The target is the ribonuclease E inhibitor RraB from Actinomycetes.

Target sequence: MGLFSRRPKQPTPVIAPTGHAGDDALLVQIASRSDLETPRHWLHYIYVPDEPRARSVAQVVTAAGWELQAVDVSAGGGPEWVVVVERHGAVTSSYAVHEARLFFEGVAATHDGEYDGWEASL

Starting nanobody, numbered sequentially along its chain: QVQLVESGGGLVQAGGSLRLSCTASGRRVGRIAMAWFRQAPGKEREFLATVRWRLGETYYMDSVKGRFTISRDKGKNTVYLQMDSLKPEDTAVYYCTASVNALLEYDYWGQGTQVTVSS

Folding the sequences together gives this model.
């Protein structure tokens, strides 16, 4: 029922490397609690300096087939804006995670922003 | 940097209720999960409950399940702990925590708020 279950920790799963240590670690955490082939709710976070860039990012990512969850001023009241995108029923394989990172890093770079990673349901 | 400020602690009689609040501020706050811990004098910190910030999933330790409820208000950057049917054993300093970049790792901690439950 969530990543915080009290059941005994399972043996460390072996995953194909993504080329990104943080993504590898997160995939290992997910795989220790659930089968990576399980369809899940998948979210991505892109930060940009202002609202016009956030709206531009939103158009680019939705054109690429991502659902838009939010375009908001960043929590904490700073000048940054966050674009949160999602898919339901996604399989977060090493390949899918790698491809998503490349895409979102590219989108962020062209908007003077930062791709700040992802999360997924268990 | 994320900063967490707890409030709502105090003195309450056994059987009573309290609602703790934790307001988060700072850059890119509260992305993955927020949680409540407590620490009674002379004891280790004890995990109580967590909520996934965007996903909404919750989890409770058995010792508080049914009595404590965690919730969040994304618009206010705030997480709550509603504590009902309080017992003297619930006396502790209560801490709000946040996990920003990883599952099960709580990177940021508030200063704590004292809850005292009298007989």
């Amino acid at each position: 029922m969530g990543l915080f279950s009290r059941r005994p920790k399972q043996p460390t799963p072996v995953i194909a490397p993504t080329g990104h240590a943080g993504d590898d670690a997160l995939l290992v955490q997910i795989a220790s609690r659930s089968d990576l082939e399980t369809p899940r709710h998948w979210l991505h976070y892109i930060y940009v300096p202002d609202e016009p860039r956030a709206r531009s990012v939103a158009q680019v990512v939705t054109a690429a087939g991502w659902e838009l969850q939010a375009v908001d001023v960043s929590a904490g009241g700073g000048p940054e804006w966050v674009v949160v995108v999602e898919r339901h029923g996604a399989v977060t394989s090493s390949y899918a995670v790698h491809e998503a990172r490349l895409f979102f890093e590219g989108v962020a770079a062209t908007h003077d922003g930062e791709y700040d990673g992802w999360e997924a349901s268990l | 940097q994320v900063q967490l400020v707890e409030s709502g602690g105090g003195l309450v009689q056994a059987g009573g209720s309290l609602r703790l609040s934790c307001t988060a501020s700072g850059r890119r706050v509260g992305r993955i999960a927020m949680a409540w811990f407590r620490q009674a004098p002379g004891k280790e910190r004890e995990f109580l409950a967590t909520v996934r910030w965007r996903l909404g999933e919750t989890y409770y330790m058995d010792s508080v399940k049914g009595r404590f409820t965690i919730s969040r208000d994304k618009g206010k950057n705030t997480v709550y702990l509603q504590m009902d049917s309080l017992k003297p054993e619930d006396t502790a300093v209560y801490y709000c925590t946040a996990s920003v970049n990883a599952l099960l790792e709580y990177d940021y901690w508030g200063q704590g708020t004292q809850v005292t439950v009298s007989s």

All structures and mutation effects here are computed predictions, not measurements.

The first mutant changes the binder's valine 29 to isoleucine and arginine 54 to tyrosine. Val29 rests on the target's Ala75, while Arg54 lies against target Leu43 and Tyr45 and hydrogen-bonds to Gln69. Predicted binding is improved, and both mutations are carried forward. Ile29 stays on Ala75, and Tyr54 meets target Tyr45, Gln69 and Val84 and hydrogen-bonds to Asp72. A ring with a hydroxyl may suit this partly nonpolar sheet, though either mutation could be responsible.

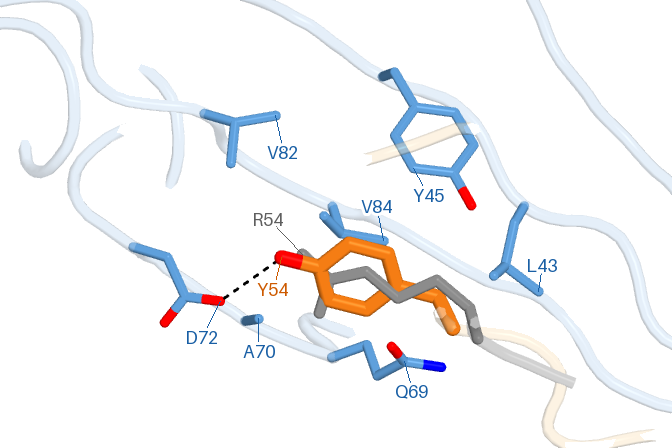
Arginine 54 (old side chain, gray) to tyrosine (new, orange), with target residues including Tyr45, Asp72 and Val84 in blue. These views use one predicted model apiece and draw its polar contacts as dashes; the text follows the consensus of the predictions, so the two can differ.

Next, arginine 27 goes to histidine and leucine 55 to arginine. Arg27 forms salt bridges with target Glu80 and Glu114, and Leu55 touches target His41, Leu43 and residues 119 to 121. Computed binding goes down sharply, and no reliable pose emerges. Weakened charge pairing and a new charge beside nonpolar Leu43 are both plausible causes.

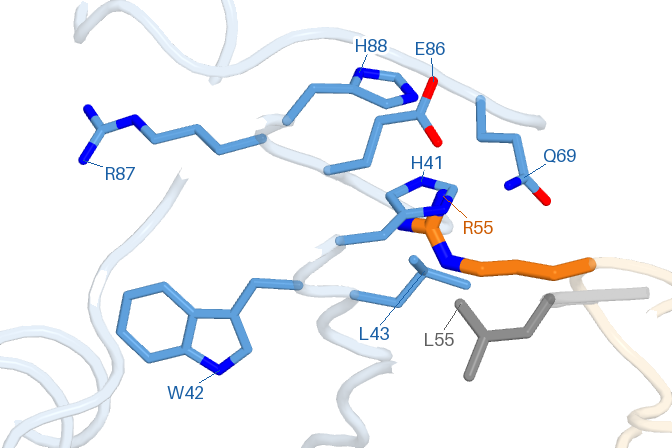
Leucine 55 to arginine, overlaid on the earlier pose near target His41, Leu43 and Glu86.

Arginine 31 to asparagine is paired with glutamate 57 to aspartate. Arg31 lies against target Tyr45 and Trp118 and hydrogen-bonds to the Asp116 backbone; Glu57 touches target Phe4 and Ser121 and bonds to the Leu122 backbone. The mutant is inferior by the score. Asn31 keeps only Tyr45, and Asp57 merely grazes Phe4 and Ser121. Both side chains seem too short to reach their former backbone partners.

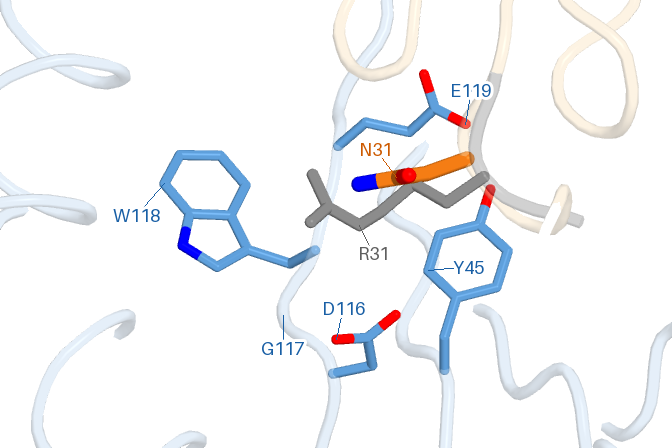
Arginine 31 to asparagine, beside target Tyr45, Asp116 and Trp118.

Another mutant takes glycine 26 to proline and leucine 104 to glutamate. Gly26 shares a backbone hydrogen bond with target Gly76, and Leu104 touches target Gln29. Predicted binding is reduced. Neither new residue holds a contact, and the binder shifts, gaining hydrogen bonds elsewhere but losing its salt bridges to target Glu80. Proline, which is rigid and lacks an amide hydrogen, may disturb the CDR1 loop.

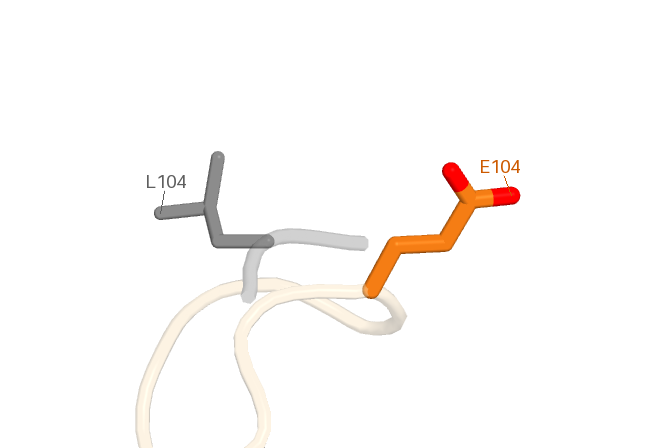
Leucine 104 to glutamate, with the earlier binder overlaid on the new pose.

In CDR2, arginine 52 is changed to asparagine and tyrosine 59 to aspartate. Arg52 touches target Phe4, pairs with Glu119 and hydrogen-bonds to the Ala120 backbone, while Tyr59 brushes Phe4. The result is far inferior by the score. The binder has no dependable placement, perhaps because it loses a salt bridge and adds negative charge against an acidic target.

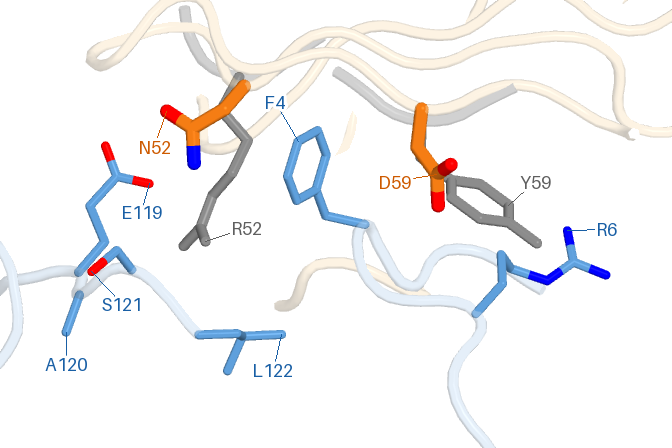
Arginine 52 to asparagine and tyrosine 59 to aspartate, overlaid on the earlier pose near target Phe4 and Glu119.

Arginine 28 to methionine comes with arginine 31 to tryptophan. Arg28 lies on target Tyr47 and forms salt bridges with Glu80, Glu114 and Asp116; Arg31 sits against target Tyr45 and Trp118. Predicted binding is greatly reduced, leaving the pose uncertain. Two neutral side chains probably cannot replace two positive charges beside this acidic cluster.

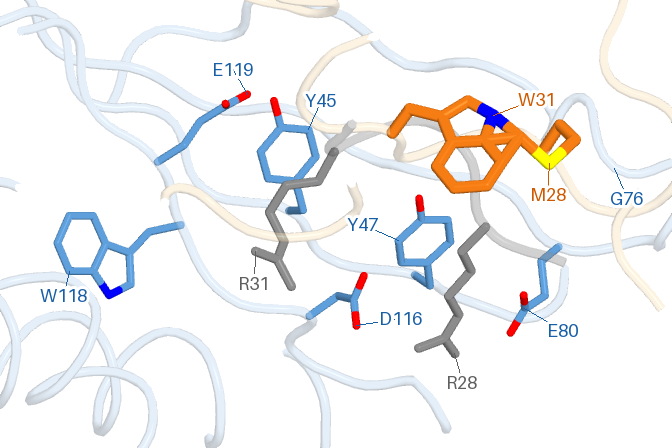
Arginine 28 to methionine and arginine 31 to tryptophan, overlaid on the earlier pose near target Tyr45, Glu80 and Asp116.

The next mutant changes arginine 28 to leucine, at the same acidic cluster, and leucine 104 to proline, beside target Gln29. Computed binding falls steeply. There is no trustworthy pose to inspect, but leucine cannot form salt bridges, and proline might also constrain CDR3.

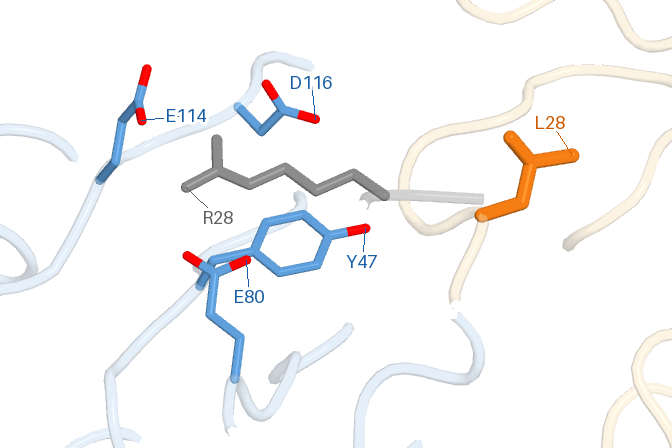
Arginine 28 to leucine, overlaid on the earlier pose near target Glu80, Glu114 and Asp116.

Arginine 28 to tyrosine again replaces the cluster's partner, this time with threonine 58 to isoleucine at a position that skims target Phe4. By the score, this mutant is far inferior. Tyr28 still lies on target Tyr47, but the salt bridges vanish, and binder Leu103 leaves target Leu26 and Gln29. Packing alone appears insufficient at position 28.

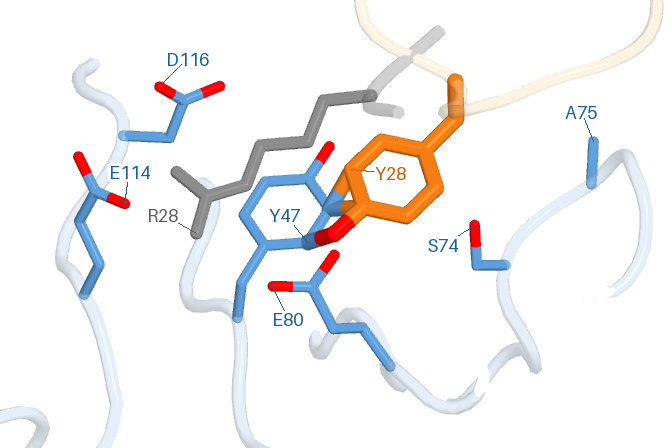
Arginine 28 to tyrosine, among target Tyr47, Glu80, Glu114 and Asp116.

Glycine 30 to valine is combined with leucine 104 to proline. Gly30 lightly touches target Tyr45 and Tyr47, and Leu104 meets target Gln29. Computed binding goes down. Val30 now presses on both tyrosines and Pro104 on target Phe4, while binder Ala102 replaces Leu103 against target Leu26. These contacts do not explain the decline.

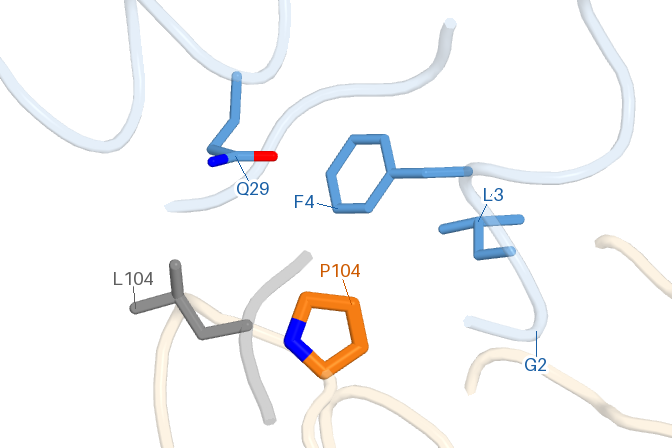
Leucine 104 to proline, near target Leu3, Phe4 and Gln29.

Now glycine 56 goes to aspartate and leucine 103 to phenylalanine. Gly56 has no lasting contact, whereas Leu103 sits among target Leu26, Gln29, Ile30 and Leu122. The mutant is superior by the score and becomes the running best. Phe103 keeps the same neighbors, and Asp56 grazes target His41. The larger ring may fill this mostly nonpolar patch better, but its effect cannot be separated from that of Asp56.

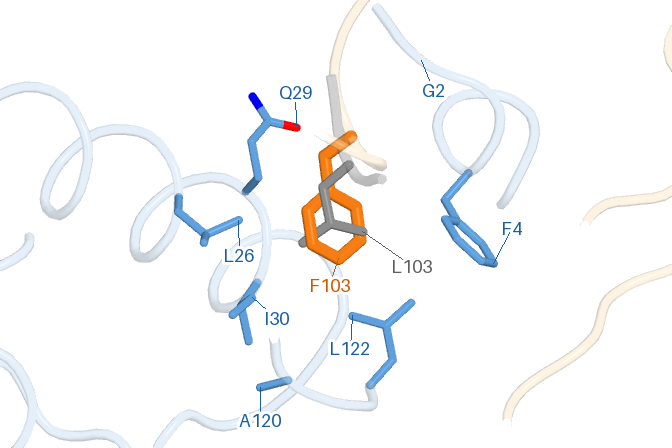
Leucine 103 to phenylalanine, among target Leu26, Gln29, Ile30 and Leu122.

Valine 100 to isoleucine and leucine 104 to glycine alter two CDR3 residues with no stable target contact in the running best. Predicted binding is essentially unchanged, and neither mutation is kept. Gly104 brushes target Met1, and binder Tyr106 gains contacts with Met1 and Gly2, while Phe103 loses target Leu122. The side chain at 104 seems dispensable in this setting.

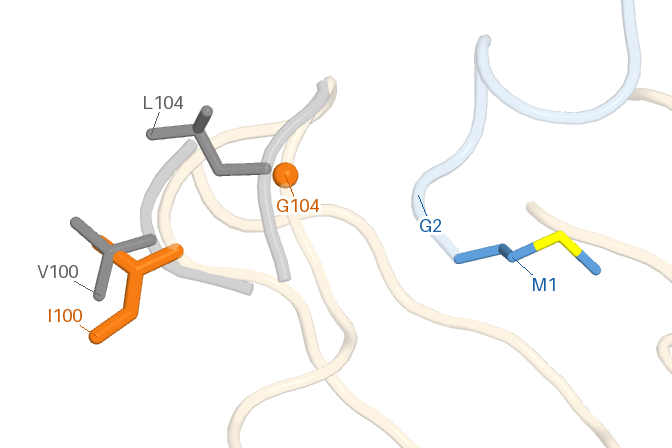
Leucine 104 to glycine and valine 100 to isoleucine, with target Met1 and Gly2.

Leucine 104 to glycine is then paired with arginine 31 to glycine. Here Arg31 touches target Tyr45, Trp118 and Glu119 and bonds to the Asp116 backbone. Predicted binding is reduced. Gly31 only skims Tyr45 and Glu119, and binder Tyr54 loses its hydrogen bond to target Asp72. Since Gly104 is tolerated in the previous mutant, losing Arg31 is the likelier cause.

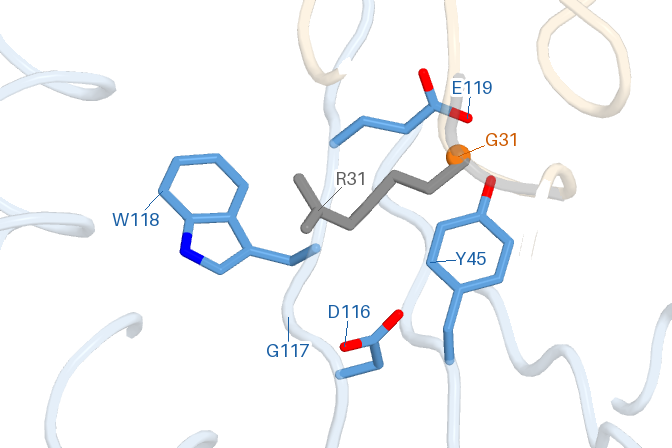
Arginine 31 to glycine, beside target Tyr45, Asp116 and Trp118.

Arginine 28 to methionine is tried with asparagine 101 to lysine. Arg28 still pairs with the target's acidic cluster, and Asn101 has no regular partner. Computed binding goes down by a wide margin. The pose shifts, and neither new residue engages the target. Net charge is preserved, which suggests that the location of the positive charge matters.

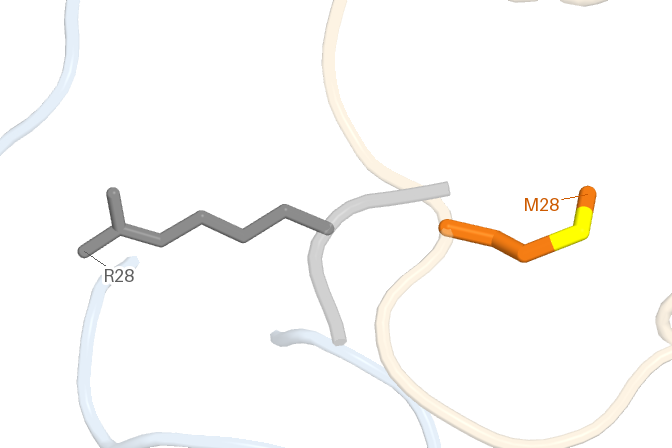
Arginine 28 to methionine, with the earlier binder overlaid on the new pose.

The next pair is isoleucine 32 to tyrosine and phenylalanine 103 to leucine. Ile32 makes no persistent contact, while Phe103 occupies the patch around target Leu26 and Ile30. Computed binding goes up, and both mutations enter the running best. In a shifted pose, Leu103 moves to target Leu3 and Phe4, and binder Arg31 gains a hydrogen bond to the target's Trp118 backbone. Tyr32 holds no contact, so any contribution is presumably indirect, perhaps through loop shape.

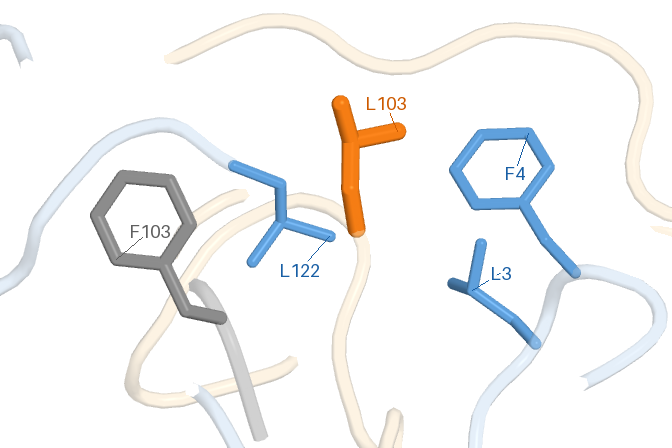
Phenylalanine 103 to leucine near target Leu3, Phe4 and Leu122, with the earlier binder overlaid on the new pose.

Arginine 28 to glutamate is combined with leucine 104 to alanine. Arg28 bridges to target Glu80, Glu114 and Asp116, and Leu104 now rests on target Leu122. Predicted binding is greatly reduced. Both positions lose their contacts and the binder shifts, most likely because the acidic cluster repels glutamate.

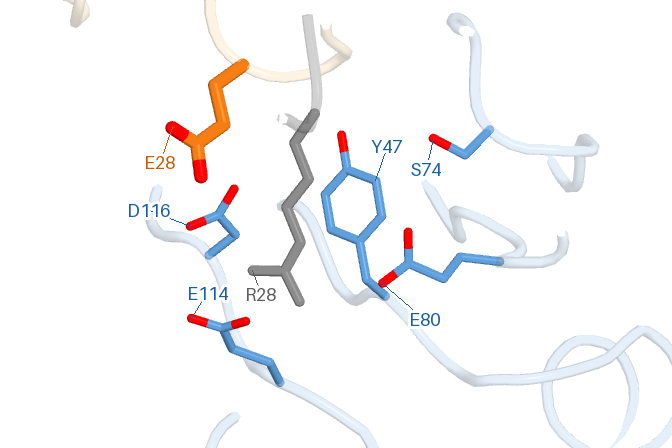
Arginine 28 to glutamate, with target Tyr47, Glu80, Glu114 and Asp116.

The best design overall carries valine 29 to isoleucine, isoleucine 32 to tyrosine, arginine 54 to tyrosine and glycine 56 to aspartate. It is far superior to the start by the score, and its interface is predicted with confidence.

Final sequence: QVQLVESGGGLVQAGGSLRLSCTASGRRIGRYAMAWFRQAPGKEREFLATVRWYLDETYYMDSVKGRFTISRDKGKNTVYLQMDSLKPEDTAVYYCTASVNALLEYDYWGQGTQVTVSS

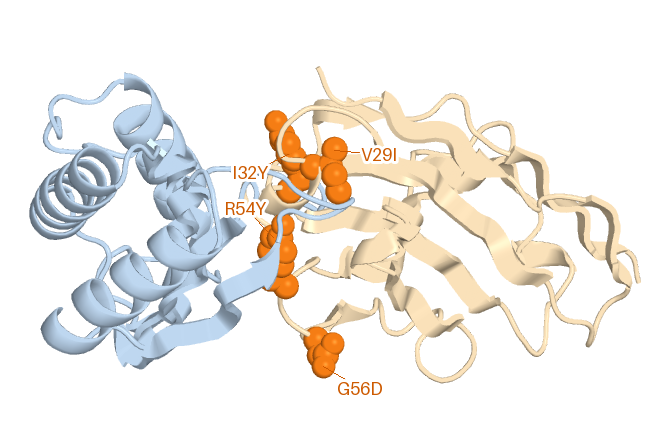
The final complex, with the target pale blue, the binder pale orange and side chains that differ from the start as orange spheres.

The predictions favor a binder that places arginines against this target's acidic residues. Arg28 is the clearest case: it pairs with target Glu80, Glu114 and Asp116, and every mutant replacing it fares far worse, although each carries a second mutation. Binder Arg31 supplies the length to reach the target backbone, while Arg27 and Arg52 pair with target Glu114 and Glu119, respectively.

Around these charges, the predictions favor nonpolar packing: Ile29 on target Ala75, Tyr54 on the sheet at target Tyr45 and Val84, and Leu55 on target Leu43. A hydrophobic residue suits position 103, where the final leucine joins binder Phe47 against target Leu3 and Phe4. Tyr32 and Asp56 accompany gains, but their roles are unclear. The changes to avoid are neutral or acidic residues at 28, short side chains at 31 and, more tentatively, loss of Arg27 or Arg52, a positive charge at 55, and proline at 26 or 104.